# Design review: a minibinder for a Nitrosomonas nucleotidyltransferase domain protein

The target is a polymerase beta nucleotidyltransferase domain-containing protein from Nitrosomonas.

Target sequence: MQSNDNPSLTQQLTTLLSHHPVIKLAILFGSRADPARTKHFGSDIDLAIMTGEPISSHFKMELMQAISTELDCPVDIVVVNDAPEPILGEILKGQRLLGDNNTYAQLLARHLLNTADFLPLRQRILKERRERWIQSY

Starting binder sequence: SLYKKFMKLMKEFLSRGKYGDGNADKEMHEDLEEVVKYKKLIVEYSDDEEEIEEAKRMFSEFLGSK

The two are predicted to dock like this:
């Protein structure tokens, strides 16, 4: 019986979100995604979704209210199609609830292209090029 | 060479298909960081225009860009 086998927050969210085919990716992030944090505080649920088609503000608000009512907890929803840095970085630290690997990898790749720092490798390459030029003369 | 490393990493990432349960997203982050690292370095430092264009093309195709 489900009441004796209390579903996790992620299970409950995944079930609710799966009723909406327009949602192609969903990630629980923020404090509720951190397993080291207590779940007993009244902290908000932070949820990121990616949609295959644009959604209205009305749809988003109805979804937030449905989840908040079912879980008896406030929820904030970020649509990742519009999410800027650094919010996108925080989202990708969270737990993926649904979405295929290719969709997730594409979002992750966009984040990495915008933020990755490869300075030590760059310095090594520049040094090697300089040494090649010197040897050529 | 940068291009050979990128091609190896990109082909391995694309061919992997599945990531293990539990740590699948961590493994994907690690793999893709390496792919992106070498793509950026090729574009910035390679002296072979054909390698630069092929690296850009493969990555754009993966992202679904035209």
């Amino acid at each position: 019986m489900q009441s004796n086998d209390n579903p996790s927050l992620t299970q409950q969210l995944t079930t609710l979100l799966s009723h909406h085919p327009v949602i192609k990716l969903a990630i629980l992030f923020g404090s509720r995604a951190d397993p080291a944090r207590t779940k007993h505080f009244g902290s908000d649920i932070d949820l990121a979704i990616m949609t295959g088609e644009p959604i209205s503000s009305h749809f988003k608000m109805e979804l937030m209210q449905a989840i908040s009512t079912e879980l008896d907890c406030p929820v904030d929803i970020v649509v990742v199609n519009d999410a800027p840095e650094p919010i996108l970085g925080e989202i990708l630290k969270g737990q993926r609830l649904l979405g295929d690997n290719n969709t997730y990898a594409q979002l992750l790749a966009r984040h990495l292209l915008n933020t990755a720092d490869f300075l030590p490798l760059r310095q090594r390459i520049l040094k090697e090029r300089r040494e090649r030029w010197i040897q050529s003369y | 060479s940068l291009y050979k490393k990128f091609m190896k990493l990109m082909k391995e990432f694309l061919s992997r298909g599945k990531y293990g349960d539990g740590n699948a997203d961590k493994e994907m982050h690690e793999d893709l960081e390496e792919v992106v690292k070498y793509k950026k370095l090729i574009v910035e430092y390679s002296d072979d225009e054909e390698e630069i264009e092929e690296a850009k093309r493969m990555f754009s195709e993966f992202l679904g860009s035209k």

Every structure here, and every gain, loss or neutral result, is a computational estimate rather than a measurement.

## 1. K66L

The starting design serves as the first reference. Its last residue, K66, follows helix 3 and has no stable contact with the target. With leucine there, the binder is about as likely to bind as before, by the model, and the change is not kept.

L66 lies against target N102 and A105 and forms a backbone hydrogen bond to N102. Meanwhile, binder H29 loses its contacts with target L92 and Y104, so the gain and the loss may cancel.

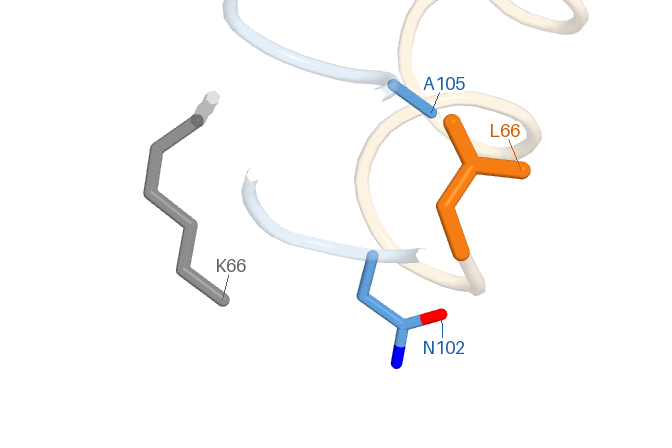
K66L beside target N102 and A105, with the old side chain in gray, the new one in orange and target residues in blue. Dashes in these pictures mark polar contacts in a single prediction; the text counts only contacts that most of the models share.

## 2. S46Y

Binder S46, in the loop after helix 2, only grazes target R129. Tyrosine at this position is predicted to destabilize the complex, so serine stays.

The new ring reaches target I125 and hydrogen-bonds to E128. However, binder E44 loses its salt bridge to target R122, and binder K5 comes close to the like charge of target R124. Accommodating the larger residue may cost more than its contacts return.

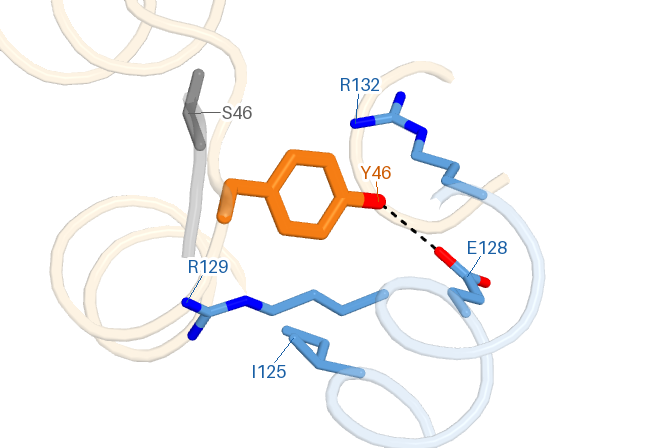
S46Y with target I125, E128, R129 and R132.

## 3. D25R

D25, on binder helix 2, rests against target Y104 and forms a salt bridge with R96. Reversing its charge makes the mutant far less likely to bind, by the model, and the reference stands.

No reliable bound structure emerges. The likely cause is that arginine puts a longer, positive side chain beside target R96, turning attraction into repulsion.

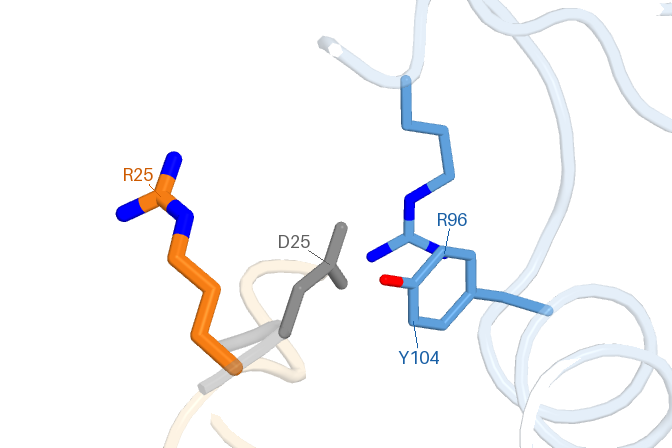
D25R with target R96 and Y104.

## 4. D25L/V36S/L41S

Three positions along binder helix 2 change together. D25 pairs with target R96, V36 sits against target L112, L113 and F118, and L41 meets target L121, R122 and I125. The set is predicted to destabilize the complex severely and is dropped.

The binder's placement becomes uncertain. Leucine cannot form the salt bridge, and two small polar serines would cover the nonpolar surface poorly. Any of the three changes could contribute.

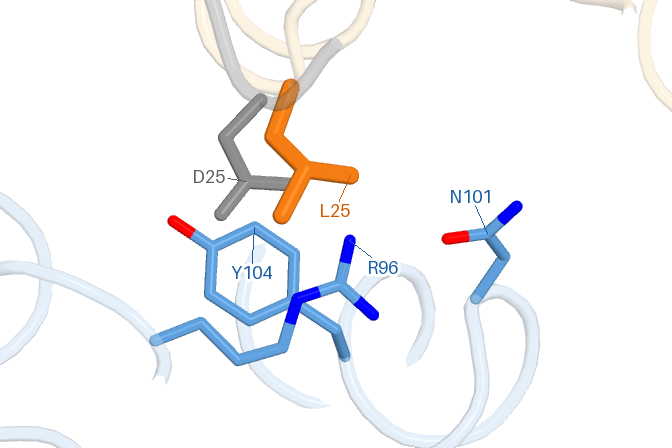
D25L with target R96, N101 and Y104.

## 5. V35I/Y45N

On binder helix 2, V35 has no lasting target contact, whereas Y45 touches target R122, I125, L126 and R129, with a backbone hydrogen bond to the last. The predicted stability of the complex is essentially unchanged, and neither change carries forward.

Neither I35 nor N45 holds a contact with the target, while binder L63 picks up target A109. The tyrosine's contacts therefore seem dispensable, although compensation from I35 cannot be excluded.

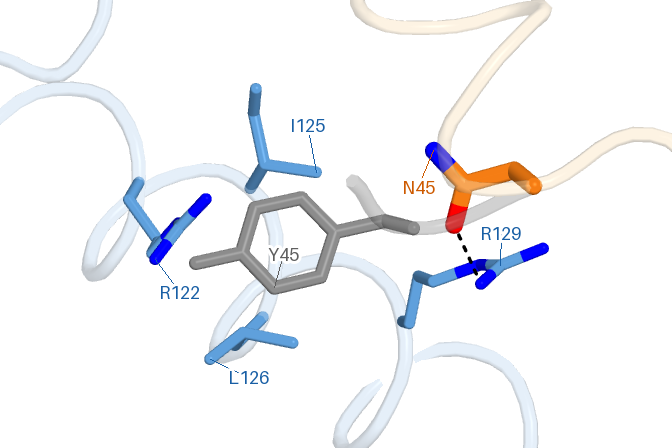
Y45N with target R122, I125, L126 and R129.

## 6. L41F/D47W

Binder L41 on helix 2 contacts target L121, R122 and I125, and D47 in the following loop forms a salt bridge with target R129. By the model, the mutant with both aromatic residues is less likely to bind, and it is set aside.

Its contacts cannot be assigned with confidence. Tryptophan gives up the charge pair and phenylalanine may fit poorly in the leucine's space, but the two effects are not separated.

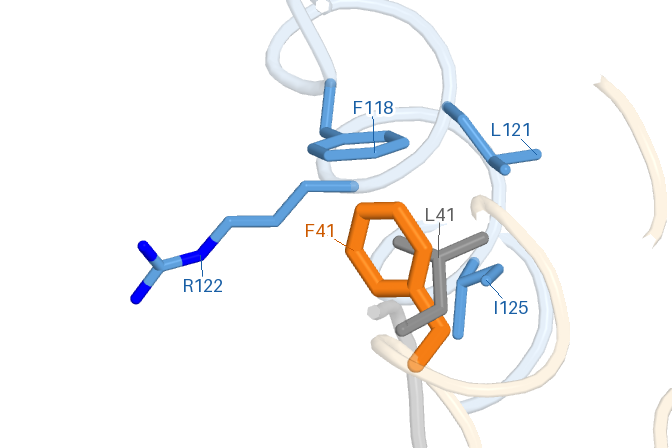
L41F with target F118, L121, R122 and I125.

## 7. M28Y/H29I/G64H

On binder helix 2, M28 lies against target N101, Y104 and A105, while H29 touches target L92 and L108 and hydrogen-bonds to Y104. Binder G64, on helix 3, just brushes target Q106. A large destabilization is predicted for the combination, leaving the reference in place.

There is no dependable pose to inspect. Isoleucine cannot supply the histidine's hydrogen bond, and a rigid tyrosine may crowd a site that suits flexible methionine. G64H could add to the loss.

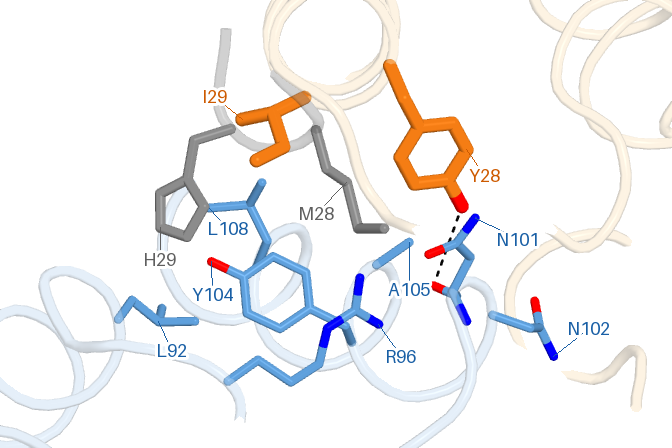
M28Y and H29I with target L92, N101, Y104, A105 and L108.

## 8. D25Y/L32W/E44W

This mutant puts three large aromatic residues on binder helix 2. D25 and E44 form salt bridges with target R96 and R122, respectively, and L32 nestles among target A105, L108, A109 and L112. Binding becomes much less likely, by the model, and the changes are discarded.

The prediction does not settle on a bound arrangement. Both charge pairs are necessarily gone, and tryptophan at 32 may be too bulky to let the helices lie close together.

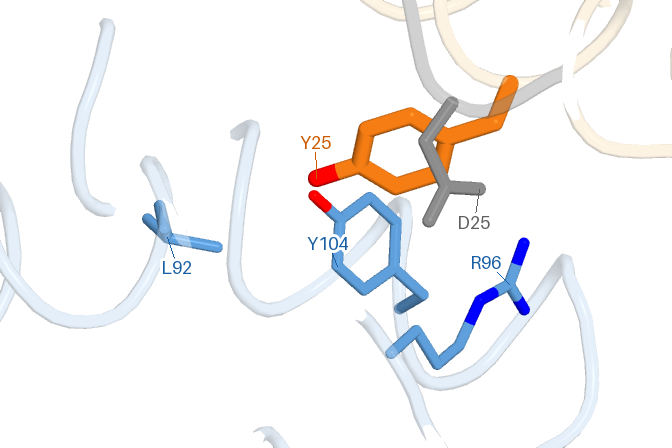
D25Y with target L92, R96 and Y104.

## 9. M28L/Y38L/Y45E

Along binder helix 2, M28 touches target N101, Y104 and A105, Y38 touches target L121, and Y45 reaches target R122, I125, L126 and R129. Together these changes are predicted to destabilize the complex, so none is retained.

L28 keeps target N101 and Y104 but misses A105, and neither L38 nor E45 finds a steady partner. Binder K40 also loses its hydrogen bond to the backbone of target L113, and binder E44 its salt bridge. Since losing Y45 is tolerated in mutant 5, suspicion falls on the other two changes or on the added negative charge.

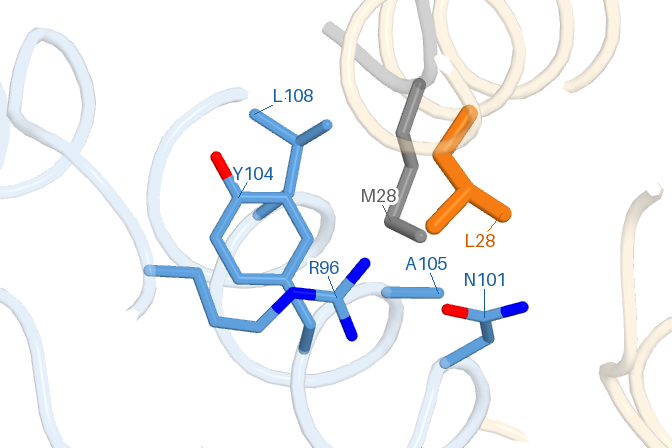
M28L with target R96, N101, Y104, A105 and L108.

## 10. D25W/E33I/F59W

On binder helix 2, D25 pairs with target R96 and E33 leans on target L112. F59, on helix 3, covers target A109 and L113. The model rates this mutant far less likely to bind, and the reference is unchanged.

No trustworthy pose results. Every mutant that replaces D25 fares very poorly, which points to the lost salt bridge, though only D25R tests that position alone. Extra bulk at 59 may also interfere.

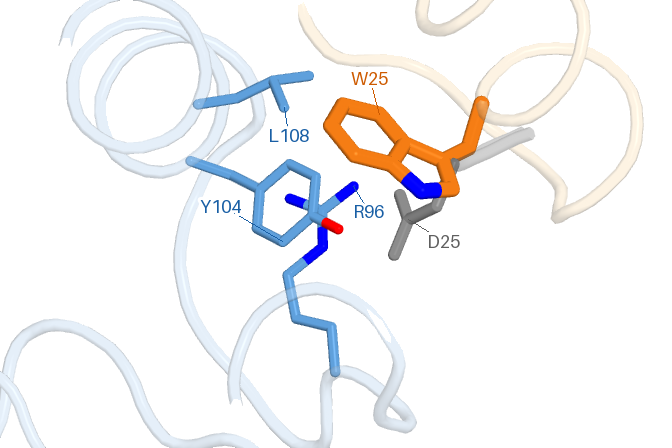
D25W with target R96, Y104 and L108.

## 11. R16V/G17V

R16 and G17 are neighbors on binder helix 1, and neither has a persistent target contact. Replacing both with valine is predicted to stabilize the complex, and this mutant becomes the reference.

V17 settles against target N101 and N102 and makes a backbone hydrogen bond to N101, as does binder G20 in the adjoining loop. V16 only skims N101. This added anchor plausibly outweighs the contacts lost between binder L32 and target A105 and between binder L63 and target Q106. V17 has the more visible role, but neither change is tested alone.

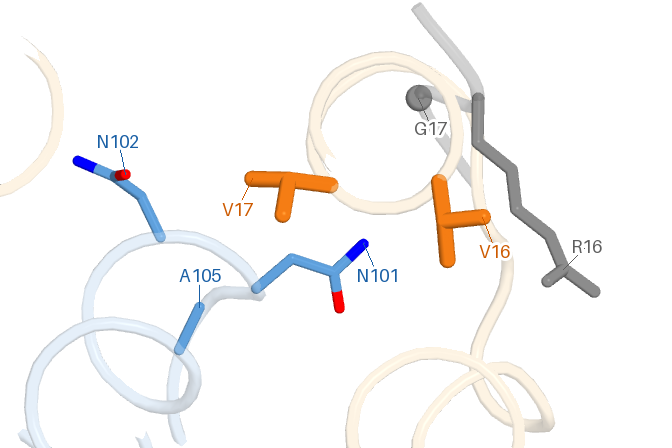
R16V and G17V with target N101, N102 and A105.

## 12. L41D/Y45W

In the new reference, L41 on binder helix 2 contacts target F118, L121 and I125, while Y45 hydrogen-bonds to target R122 and touches R129. The pair of changes is predicted to destabilize the complex greatly and is not adopted.

The bound geometry is unresolved. Aspartate would bring a charge against nonpolar side chains, a probable penalty, and tryptophan may contribute by replacing the tyrosine with a larger ring system.

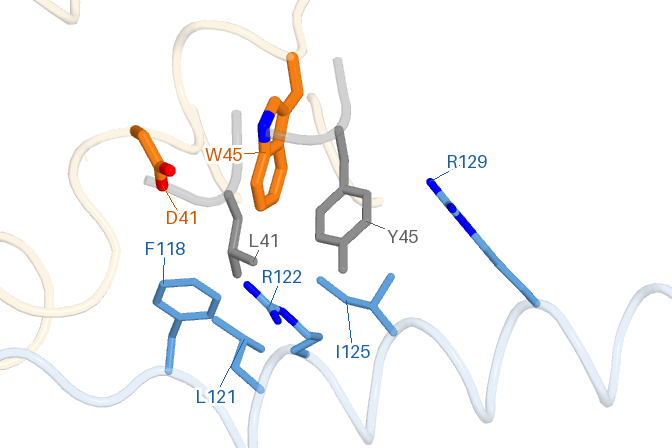
L41D and Y45W with target F118, L121, R122, I125 and R129.

## 13. V36I

V36, in the middle of binder helix 2, sits against target L112 and L113. Isoleucine makes the design more likely to bind, by the model, so V36I joins R16V/G17V in the reference.

I36 touches the same leucines, while binder K40 no longer rests on target L113. No new partner explains the gain. The extra carbon may simply fill the nonpolar space more closely while preserving valine's branched shape.

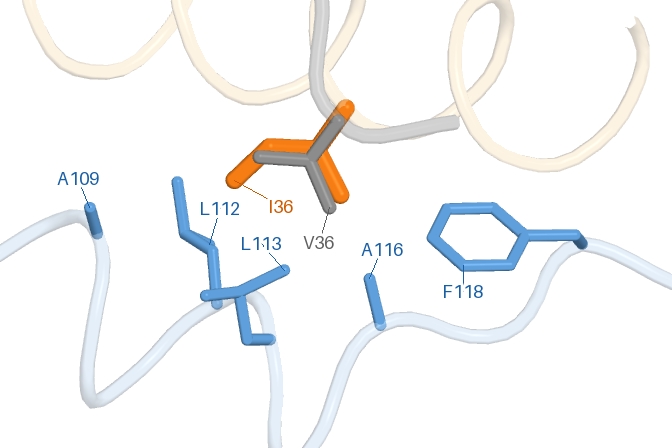
V36I with target A109, L112, L113, A116 and F118.

## 14. D21A/L32E/I36E

Binder D21, in the loop before helix 2, makes only glancing contact with target N101. On helix 2, L32 and I36 together cover target L108, A109, L112 and L113. The prediction is a sharp destabilization, and the reference holds.

The binder cannot be placed reliably. Burying two glutamates against leucines and alanine would strip them of water without offering a countercharge. That is the likeliest explanation, although D21A is not assessed separately.

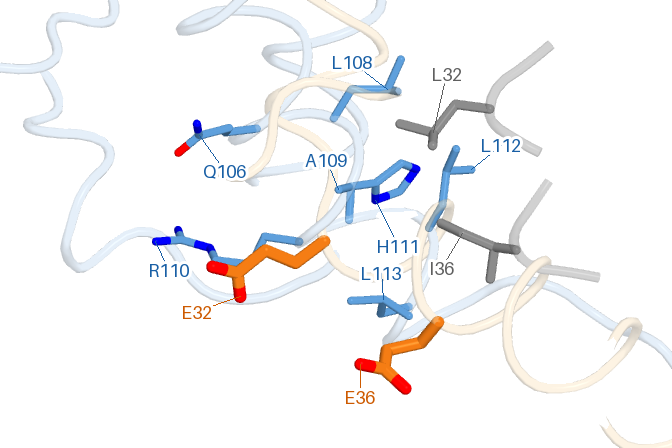
L32E and I36E with target L108, A109, L112 and L113.

## 15. L32F/K66E

Binder L32 on helix 2 meets target L108, A109 and L112, and the terminal K66 lightly touches target N102. This mutant is much less likely to bind, by the model, and goes no further.

F32 retains target A109 and L112 but loses L108, and E66 has no stable partner. Binder F13 also leaves target A105, which binder V17 and M28 now touch. The rearrangement suggests that position 32 needs leucine's shape as well as its nonpolar character, though the charge reversal at 66 may share the blame.

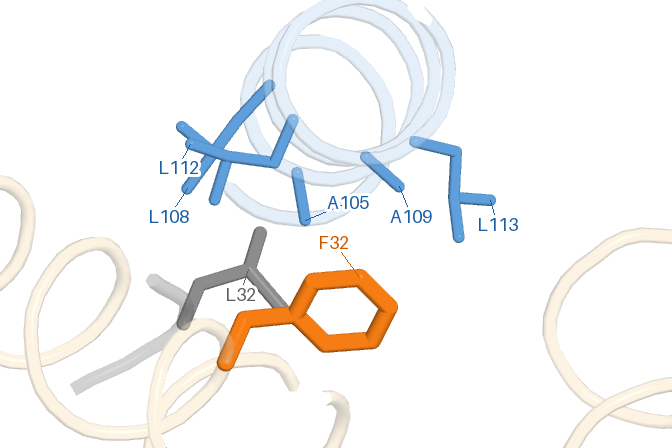
L32F with target A105, L108, A109, L112 and L113.

## 16. F13Y/K66A

F13, on binder helix 1, rests on target A105, while binder K66 is in marginal contact with target N102. These two changes are predicted to destabilize the complex strongly, and both are left behind.

Y13 hardly reaches A105, and A66 makes no lasting contact. Binder F62 loses target A105 and Q106, including its backbone hydrogen bond. The added hydroxyl may disturb the packing of the two binder rings near A105, but an effect of K66A remains possible.

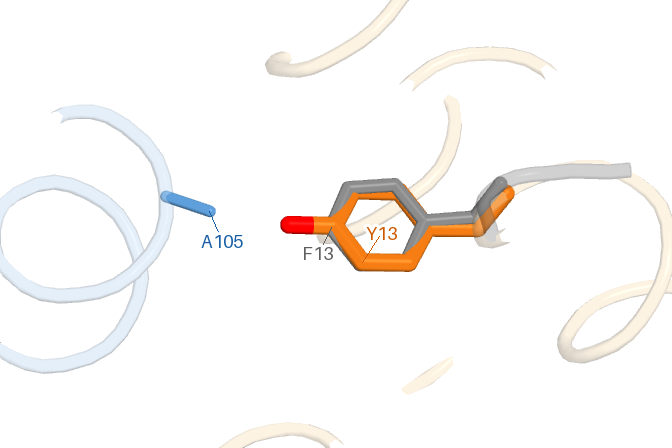
F13Y with target A105.

## 17. Y45W/F62D

Y45, on binder helix 2, touches target L126 and hydrogen-bonds to R122, with a backbone hydrogen bond to R129. F62, on helix 3, lies against target A105 and Q106, with a backbone hydrogen bond to the latter. By the model, binding is far less likely with these changes, so the reference remains.

The pose is too uncertain to give new contacts. Aspartate at 62 probably leaves a gap and a poorly solvated charge where the ring was. Y45W also appears in mutant 12, however, and cannot be cleared.

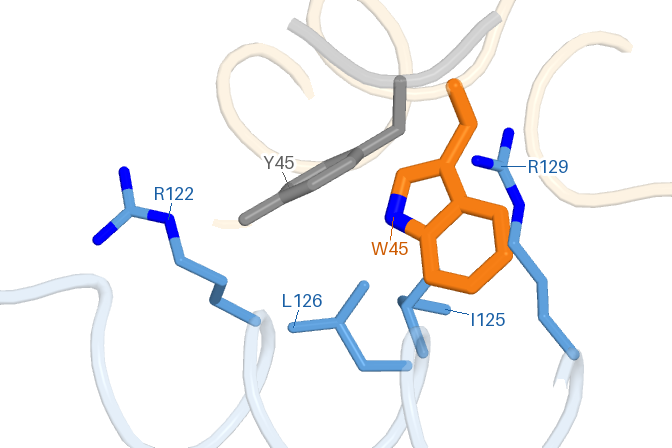
Y45W with target R122, I125, L126 and R129.

## 18. L2N/K5E/K66L

On binder helix 1, L2 touches target I125 and K5 sits near the like charge of target R124. At the other end of the binder, K66 grazes target N102. The three changes together are predicted to stabilize the complex, and all enter the reference.

The binder shifts on the target. L66 lies against target A105 and forms backbone hydrogen bonds to N102 and Q106. N2 and E5 have no steady target contacts, binder Y38 and L41 release target L121, and L41 also leaves R122. K66L alone is neutral in the starting design, so the gain may depend on relieving the repulsion at position 5, on the shifted pose or on the changes already carried forward.

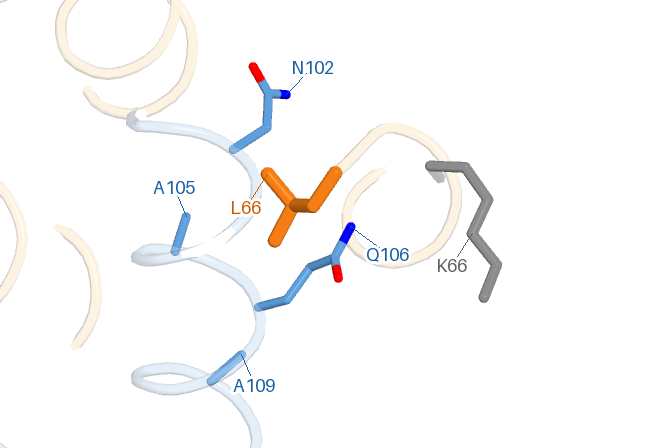
K66L with target N102, A105, Q106 and A109.

## The final design and what the target favors

The best design overall carries L2N/K5E/R16V/G17V/V36I/K66L. It is far more likely to bind than the starting design, by the model, and its interface is predicted with confidence.

Final binder sequence: SNYKEFMKLMKEFLSVVKYGDGNADKEMHEDLEEVIKYKKLIVEYSDDEEEIEEAKRMFSEFLGSL

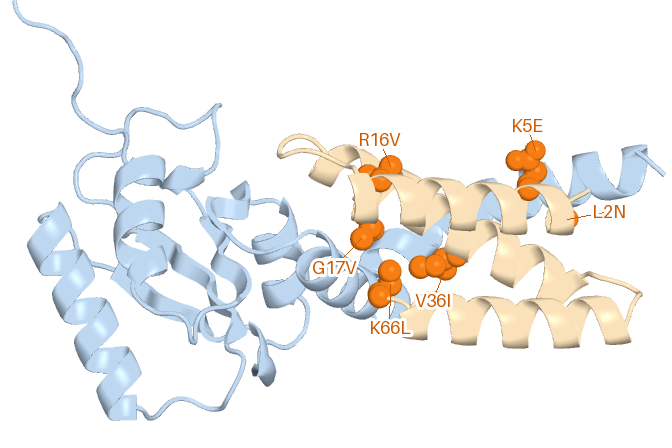
The whole final complex, with the target in pale blue, the binder in pale orange and side chains that differ from the start as orange spheres.

The predictions favor a binder that covers the target's helical surface from N101 to L113, together with nearby L92 and R96. Binder helix 2 carries most of this interface. It needs well-fitted aliphatic side chains over target L108, A109, L112 and L113, with leucine at 32 and isoleucine preferred to valine at 36. Binder E33 borders this patch at target L112, while phenylalanines at 13 and 59 cover target A105 and L113.

At the polar edge, the predictions favor aspartate at binder position 25, paired with target R96. Beside it, binder H29 hydrogen-bonds to target Y104 and M28 lies against the same ring. Binder V17, G20 and L66 add backbone hydrogen bonds to target N101, N102 and Q106, with valine and leucine also supplying packing. Contacts with target F118 through R129 are absent from the final interface and appear less essential, although several mutants that alter residues facing that stretch fare poorly.

The clearest thing to avoid is a positive charge at binder position 25. With less certainty, because the changes come in combinations, the predictions also disfavor nonpolar or aromatic residues at 25, charged or aromatic residues at 32, polar residues at 36 or 41, and the tested replacements of F13, M28, H29, F59 and F62. Overall, they favor a snug nonpolar core, with the salt bridge to target R96 and backbone hydrogen bonds around its rim.